The site on this DUF4232 domain-containing protein from Actinomadura luteofluorescens posed a problem of mixed chemistry. Its strands and loops placed nonpolar groups among arginines, lysines and polar side chains, so a binder had to cover the former without stranding charges or hydrogen-bonding groups away from water.

Target sequence: MLAASLSGLDAGAGNRYVTLTLTNKSGKHCRTGGWAGLQLSGAAGRIPTKVFREGTARTIVIPNGGRAYARLHWAVVPADDETGTTCEPVADTLKVIPPNQTEAVSAMWKYGPVCQHGEIRLTPLATTPPA

The starting design was a 74-residue minibinder: DGTLYRATGKNLKTGKTITAYILYHKDFEQPLVFVEKDGLLVFVNITDYKPGKTIIFEDGDNKYIVYEKELEKV

Computed backbone of the complex, before any changes:
């Protein structure tokens, strides 16, 4: 079982970055790699989310108690067709399907609206935190 | 929690096929598509989705179509 958490908000010039951390609590080594599935969610259900997967998938092994990391990047500048110059509704949860798995885990979303119709750029999992 | 299907993807240019996997999950607005690489199921980007009909995904420079009526439950 991998647990998901978000941290490390980096904000500037209409861009936002956070680190997704997956922690292996299964009691076993976990062979995995590539990208997570992501879905923003709020009190009224799913919020528009469009993931662009960047970079190249590599196989990694996460020891029990170990961590893997990905970087999420999104904009806080509304798209031309976002009504009233506001972005999408603000999420309270990010649903995450870890790579090579079919079940979702949740992380708290505390980072405000994701503009551009929920567009999130996502790196593959790595064993070192993003820069 | 999600439902996993096996699919045959057909290359839009060459007609050659690959095995893909489609995950439908109630919390996700679109199906999730994977291909197998080095013993792992790796998510790929969907470029078009017509519910009940077709999914188009890309893997590198290749685009593939899947017909939802041809899915096989895993």

All structures and binding effects described here were predicted by computation, and none was measured in the laboratory. Every change was made in the binder, and each mutant was built on and compared with the running best.

## Mutant 1

Introducing Leu40Asp and Pro51Lys gave a predicted decline in binding. Binder Leu40, on the fourth strand, had rested against target Arg31, Thr32, Thr59 and Asn100, whereas loop residue Pro51 had no lasting contact. The mutant could not be placed reliably on the target. Losing leucine's nonpolar bulk may have outweighed any attraction between aspartate and the arginine, although the proline change could also have contributed.

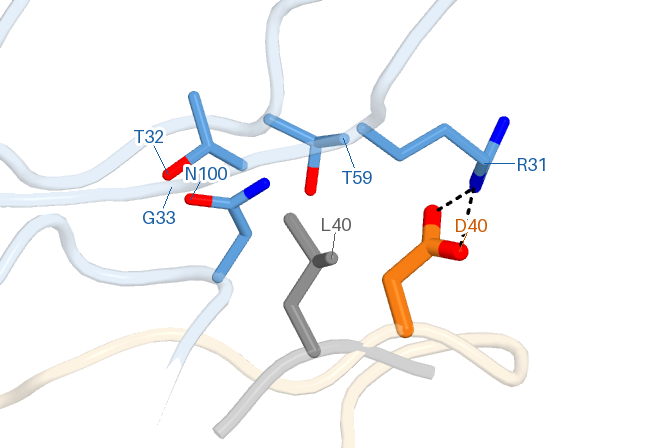
Leu40Asp near target Arg31, Thr32, Thr59 and Asn100, with the old side chain gray, the new one orange and target residues blue. Throughout, dashed lines are the polar contacts of just the one model drawn; the discussion ignores those that don't recur across predictions.

## Mutant 2

For predicted binding, Leu40Ser, Phe43Pro and Asn45Asp were together detrimental. Ser40 kept none of leucine's contacts. Binder Phe43 had covered target Trp35, Ala36, Gly37, Arg53 and Ile97, but proline reached only Gly34. The binder also lost backbone hydrogen bonds from Asp38 to target Arg31 and from Leu41 to target Asn100, along with Val42's packing on target Trp35. A new salt bridge from Asp45 to target Arg53 and added packing elsewhere apparently could not compensate for a loosened fourth strand.

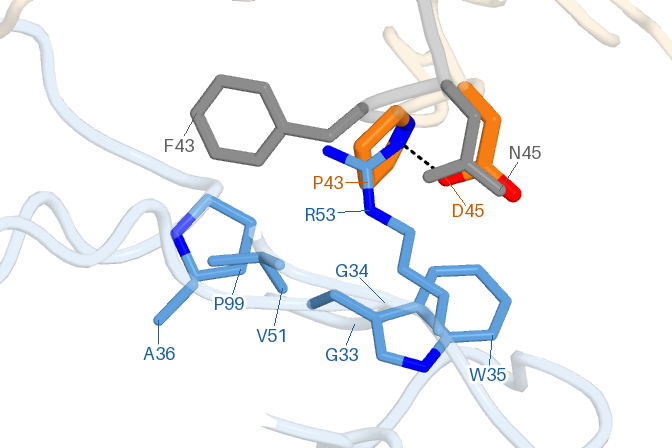
Phe43Pro and Asn45Asp beside target Gly34, Trp35, Ala36 and Arg53.

## Mutant 3

The computed effect of Leu4Phe with Gln30Asp was improved target engagement. On the binder's first strand, phenylalanine lay against target Thr102, as leucine had, while loop position 30 made no persistent contact in either form. The broader ring may have covered the threonine better, but the contacts did not establish which change helped. Both were carried forward.

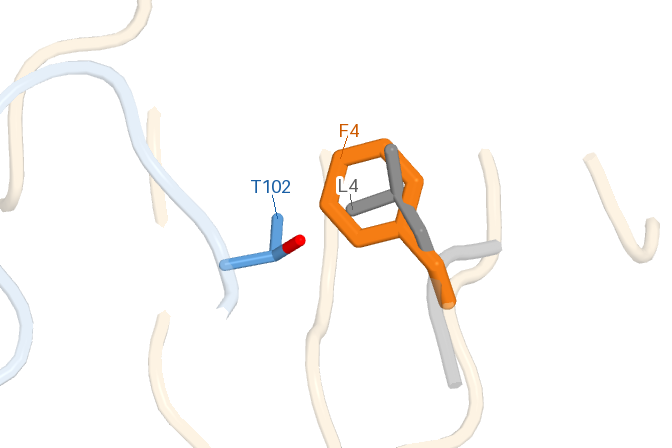
Leu4Phe next to target Thr102.

## Mutant 4

The model suggested that Phe28Thr and Asn45Gln left affinity far lower than before, and it found no dependable bound arrangement. From a binder loop, Phe28 had lain across target Gly37, Leu38, Gln39, Lys95 and Ile97. Glycine leaves room for a flat ring to approach a strand, a space that threonine would fill poorly. Binder Asn45 had hydrogen-bonded to the backbone of target Arg53, and the longer glutamine might have overshot it.

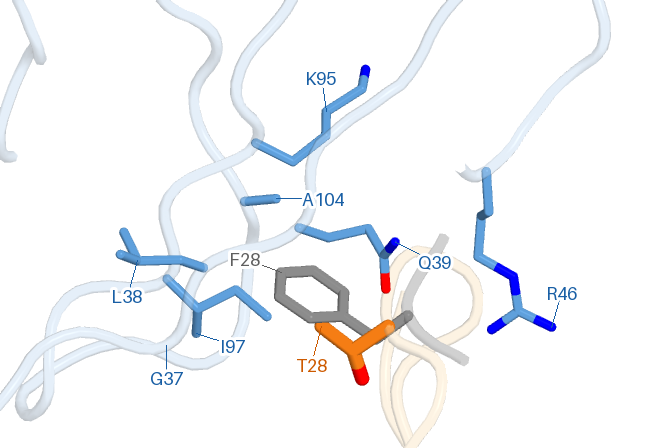
Phe28Thr among target Gly37, Leu38, Gln39, Lys95 and Ile97.

## Mutant 5

With Tyr24Lys, Phe34Met and Leu40Asp, predicted binding was greatly weakened. The mutant's position on the target was uncertain. Of these binder strand residues, Tyr24 had made no regular contact and Phe34 had only grazed target Gln101, so the clearest loss was again Leu40's packing around target Arg31 and Thr59. Replacing two aromatic residues might also have disturbed the binder's own sheet.

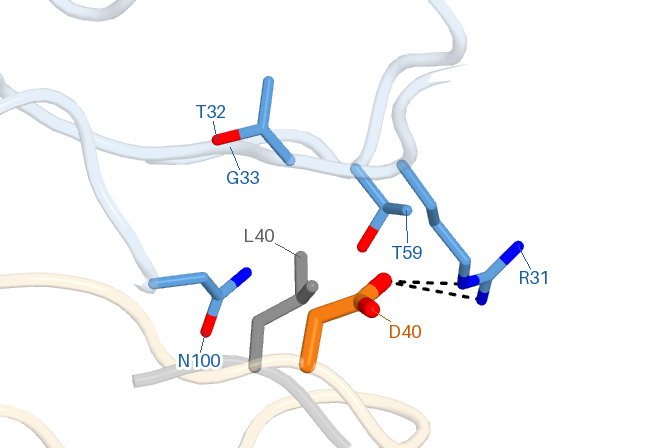
Leu40Asp with target Arg31, Thr32, Thr59 and Asn100.

## Mutant 6

Introducing Asp38Glu and Glu58Leu produced a steep fall in predicted binding. In the running best, binder loop residue Asp38 formed a salt bridge with target Arg31 and a hydrogen bond with target Thr59. Glutamate lost both, keeping only the backbone hydrogen bond to Arg31, although binder Phe43 picked up contact with target Trp35. The extra methylene probably moved the carboxylate out of position. Binder position 58 stayed clear of the target, but an effect on the fold could not be excluded.

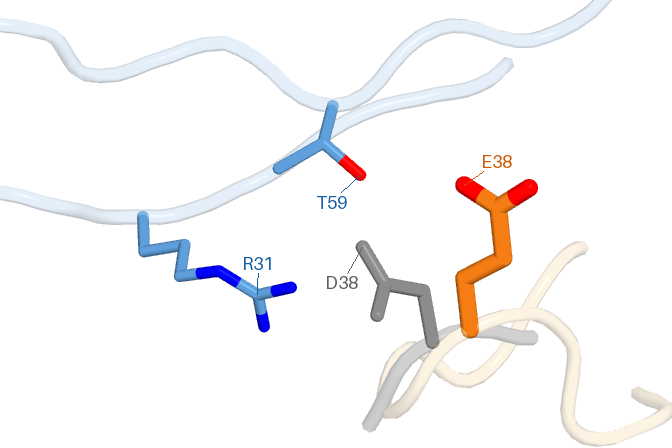
Asp38Glu facing target Arg31 and Thr59.

## Mutant 7

The combination of Lys26Arg, Leu40Val and Glu58Asp was strongly detrimental to predicted binding, and no credible complex emerged. Binder Lys26 had bonded to target Arg46 through its backbone, which arginine could in principle also do, and Glu58 lay outside the interface. Valine kept position 40 nonpolar but is shorter and branches nearer the backbone. It may therefore have failed to span target Arg31, Thr32, Thr59 and Asn100.

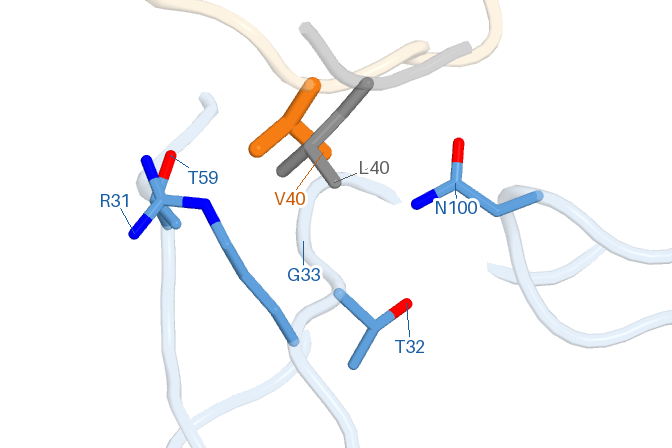
Leu40Val near target Arg31, Thr32, Thr59 and Asn100.

## Mutant 8

Under Leu40Ser, Leu41Phe and Phe43Pro, modelled target engagement was sharply reduced. No binding mode could be assigned with confidence. All three changes fell on the binder's fourth strand, where Leu41 had paired backbone to backbone with target Asn100 and Phe43 had contacted target Ala36, Gly37 and Ile97. Serine and proline removed much of the strand's nonpolar surface, and proline, lacking an amide hydrogen, may have distorted the strand itself.

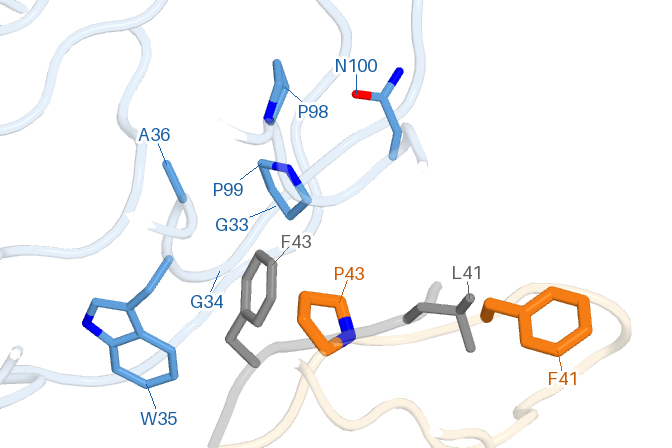
Phe43Pro and Leu41Phe alongside target Trp35, Ala36, Pro99 and Asn100.

## Mutant 9

The calculations suggested that Phe28Leu, Phe34Gln and Gly39Asp left affinity much lower, with the binder's placement unresolved. Leucine preserved nonpolar character at position 28 but lacked the flat face that had covered target Gly37 and its neighbours. Binder Phe34 and Gly39 had only brushed target Gln101 and Arg31, respectively. Because glycine permits unusual backbone angles, its replacement could also have strained the loop between Asp38 and Leu40.

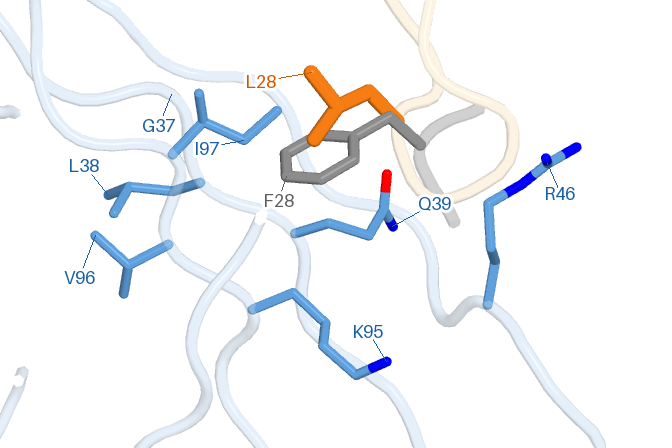
Phe28Leu over target Gly37, Leu38, Gln39, Lys95 and Ile97.

## Mutant 10

With His25Gln alone, predicted binding was severely weakened. Binder loop residue His25 had leaned on target Ile97, and the glutamine mutant had no well-defined docking position. Glutamine can mimic some of histidine's hydrogen bonding, but not its rigid ring. The ring therefore seemed important, either for covering the isoleucine or for shaping the loop that carried Phe28.

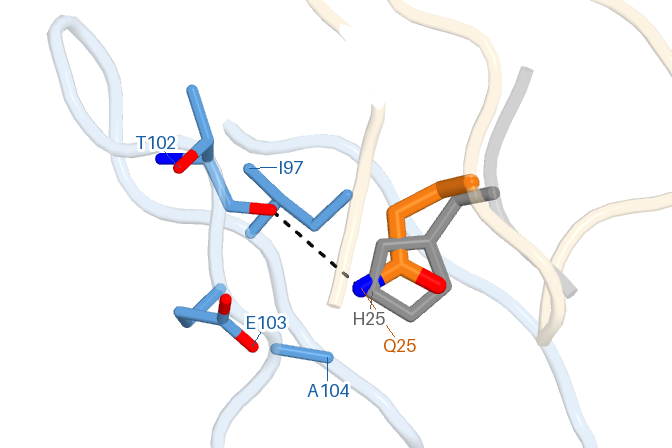
His25Gln near target Ile97, Thr102 and Ala104.

## Mutant 11

Introducing Lys26Tyr, Asp27Gln and Phe28Tyr brought a large decline in expected binding. The model could not settle on a complex. This binder loop had supplied a backbone hydrogen bond to target Arg46, Asp27's salt bridge to target Lys95 and Phe28's broad packing. Neutral glutamine could not retain the charge pairing, and Tyr28 added a hydroxyl that may have lacked room or a partner. Their separate costs remained unknown.

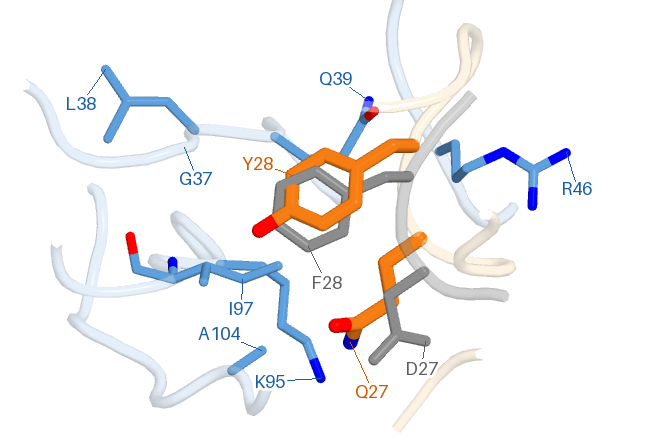
Phe28Tyr and Asp27Gln, laid onto the earlier design's pose, near target Gly37, Gln39, Lys95 and Ile97.

## Mutant 12

On its own, Phe28Arg was highly detrimental to predicted binding and left no trustworthy bound structure. It put a flexible cation where the ring had covered target Gly37, Leu38 and Ile97, close to the positive Lys95 and Arg46. Lost packing and repulsion were both plausible causes. Since mutants with uncharged replacements had also fared badly, the fit of phenylalanine was the likelier common factor.

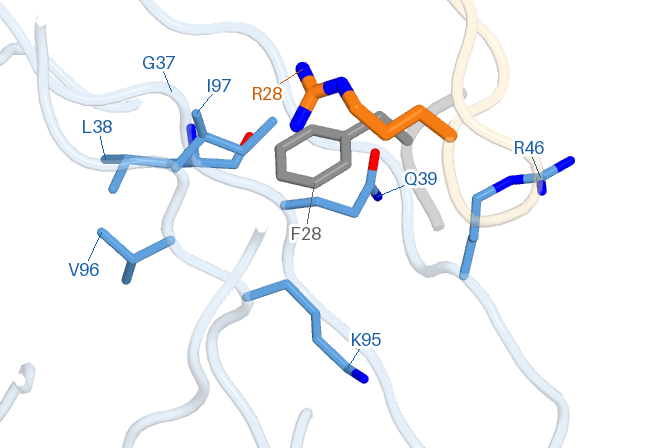
Phe28Arg amid target Gly37, Arg46, Lys95 and Ile97.

## Mutant 13

The computed effect of Ile46Val was better target engagement than in the running best. This binder loop residue formed a backbone hydrogen bond to target Lys50 both before and after the change, so the contacts offered no explanation. Removing one carbon may have eased local packing within the binder. Val46 was carried forward.

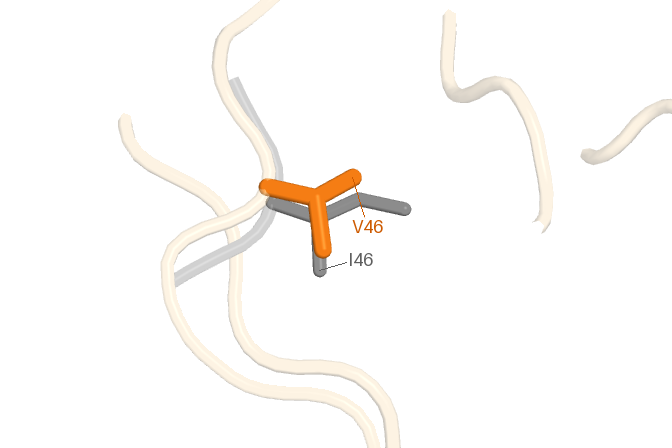
Ile46Val, with no target residue close enough to be drawn.

## Mutant 14

The model suggested that Leu41Asn and Asn45Tyr left affinity far below its previous level, and the binder's orientation became uncertain. Binder Leu41 had bonded to target Asn100 through its backbone, and asparagine, which suits strands less well, may have unsettled that pairing. At position 45, a bulky tyrosine was unlikely to reproduce the small amide's hydrogen bond to the backbone of target Arg53.

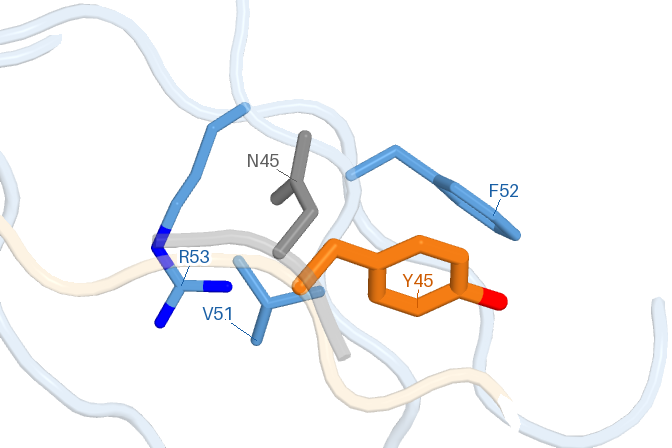
Asn45Tyr beside target Val51, Phe52 and Arg53.

## Mutant 15

With Gly9Ala, Phe34Ala and Thr47Leu, all in binder strands, predicted binding improved. Position 9 remained outside the interface, Ala34 gave up phenylalanine's marginal contact with target Gln101 and Thr102, and Leu47 just reached target Lys50. Elsewhere in the binder, Gly2 gained a backbone-to-backbone hydrogen bond with target Thr102, and Leu23 and His25 gained packing on target Ile97, while Phe43 lost contact with target Gly37. Removing the ring at position 34 may have let the binder settle closer, but no change was tested separately. All three were carried forward.

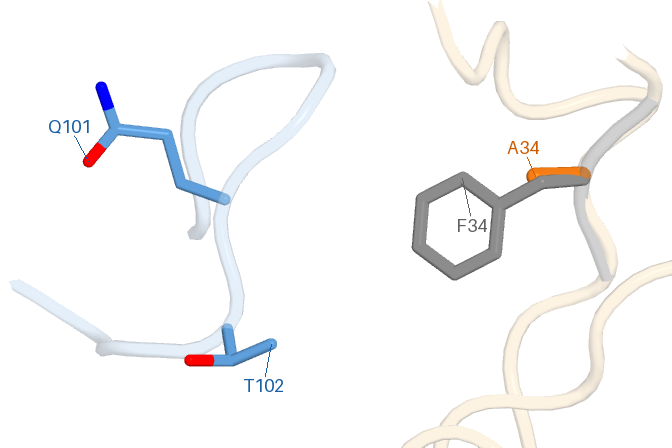
Phe34Ala near target Gln101 and Thr102.

## Mutant 16

Introducing Asp1Thr gave essentially no shift in predicted binding. The binder's terminal aspartate had sat near the like-charged target Glu103. Threonine kept the contact and formed a hydrogen bond instead, while binder Leu32 lost its packing on target Ile97. These effects may have cancelled, or an exposed terminus may simply have mattered little. The running best was retained.

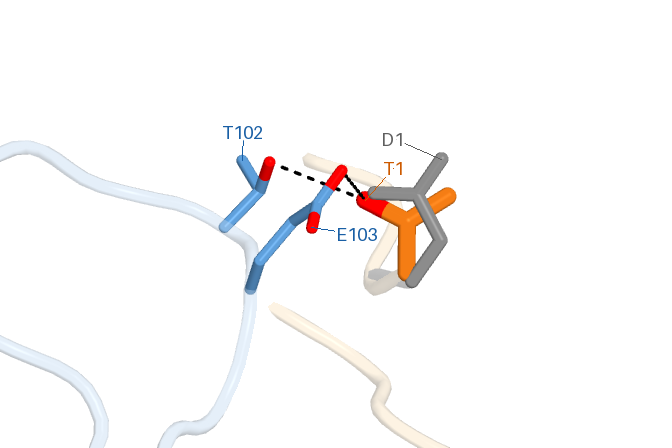
Asp1Thr next to target Thr102 and Glu103.

## Overall result

The best design was mutant 15, which carried Leu4Phe, Gly9Ala, Gln30Asp, Phe34Ala, Ile46Val and Thr47Leu. It was predicted to bind far better than the starting design, with a confidently modelled interface.

Final sequence: DGTFYRATAKNLKTGKTITAYILYHKDFEDPLVAVEKDGLLVFVNVLDYKPGKTIIFEDGDNKYIVYEKELEKV

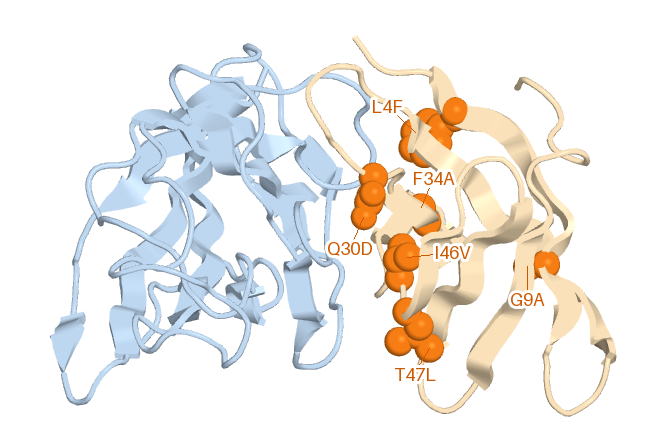
The whole final complex, with the target pale blue, the binder pale orange and side chains that differ from the start shown as orange spheres.

## What the predictions favored

The predictions favored nonpolar and ring-shaped side chains around target Gly37 and Ile97. The clearest evidence concerned binder Phe28 and His25, where single replacements were very costly. Binder Leu23, Leu32 and Phe43 completed the cover over Ile97, and Phe4 rested on target Thr102. Full-length Leu40 also appeared important, as every mutant carrying aspartate, serine or valine there fared worse, though always alongside other changes.

Around this packing, the favored polar residues were short and well placed: binder Asp27 against target Lys95, Asp38 against target Arg31 and Thr59, and Asn45 against the backbone of target Arg53. Backbone hydrogen bonds, including those from binder Gly2 to target Thr102 and from Leu41 to target Asn100, added anchoring.

The predictions argued against charge at position 28 and, less directly, against lengthening Asp38 or Asn45 and placing proline in the fourth strand. Gains came from changes at the margins of the interface or outside it, including smaller side chains at positions 34 and 46, with the central residues left in place.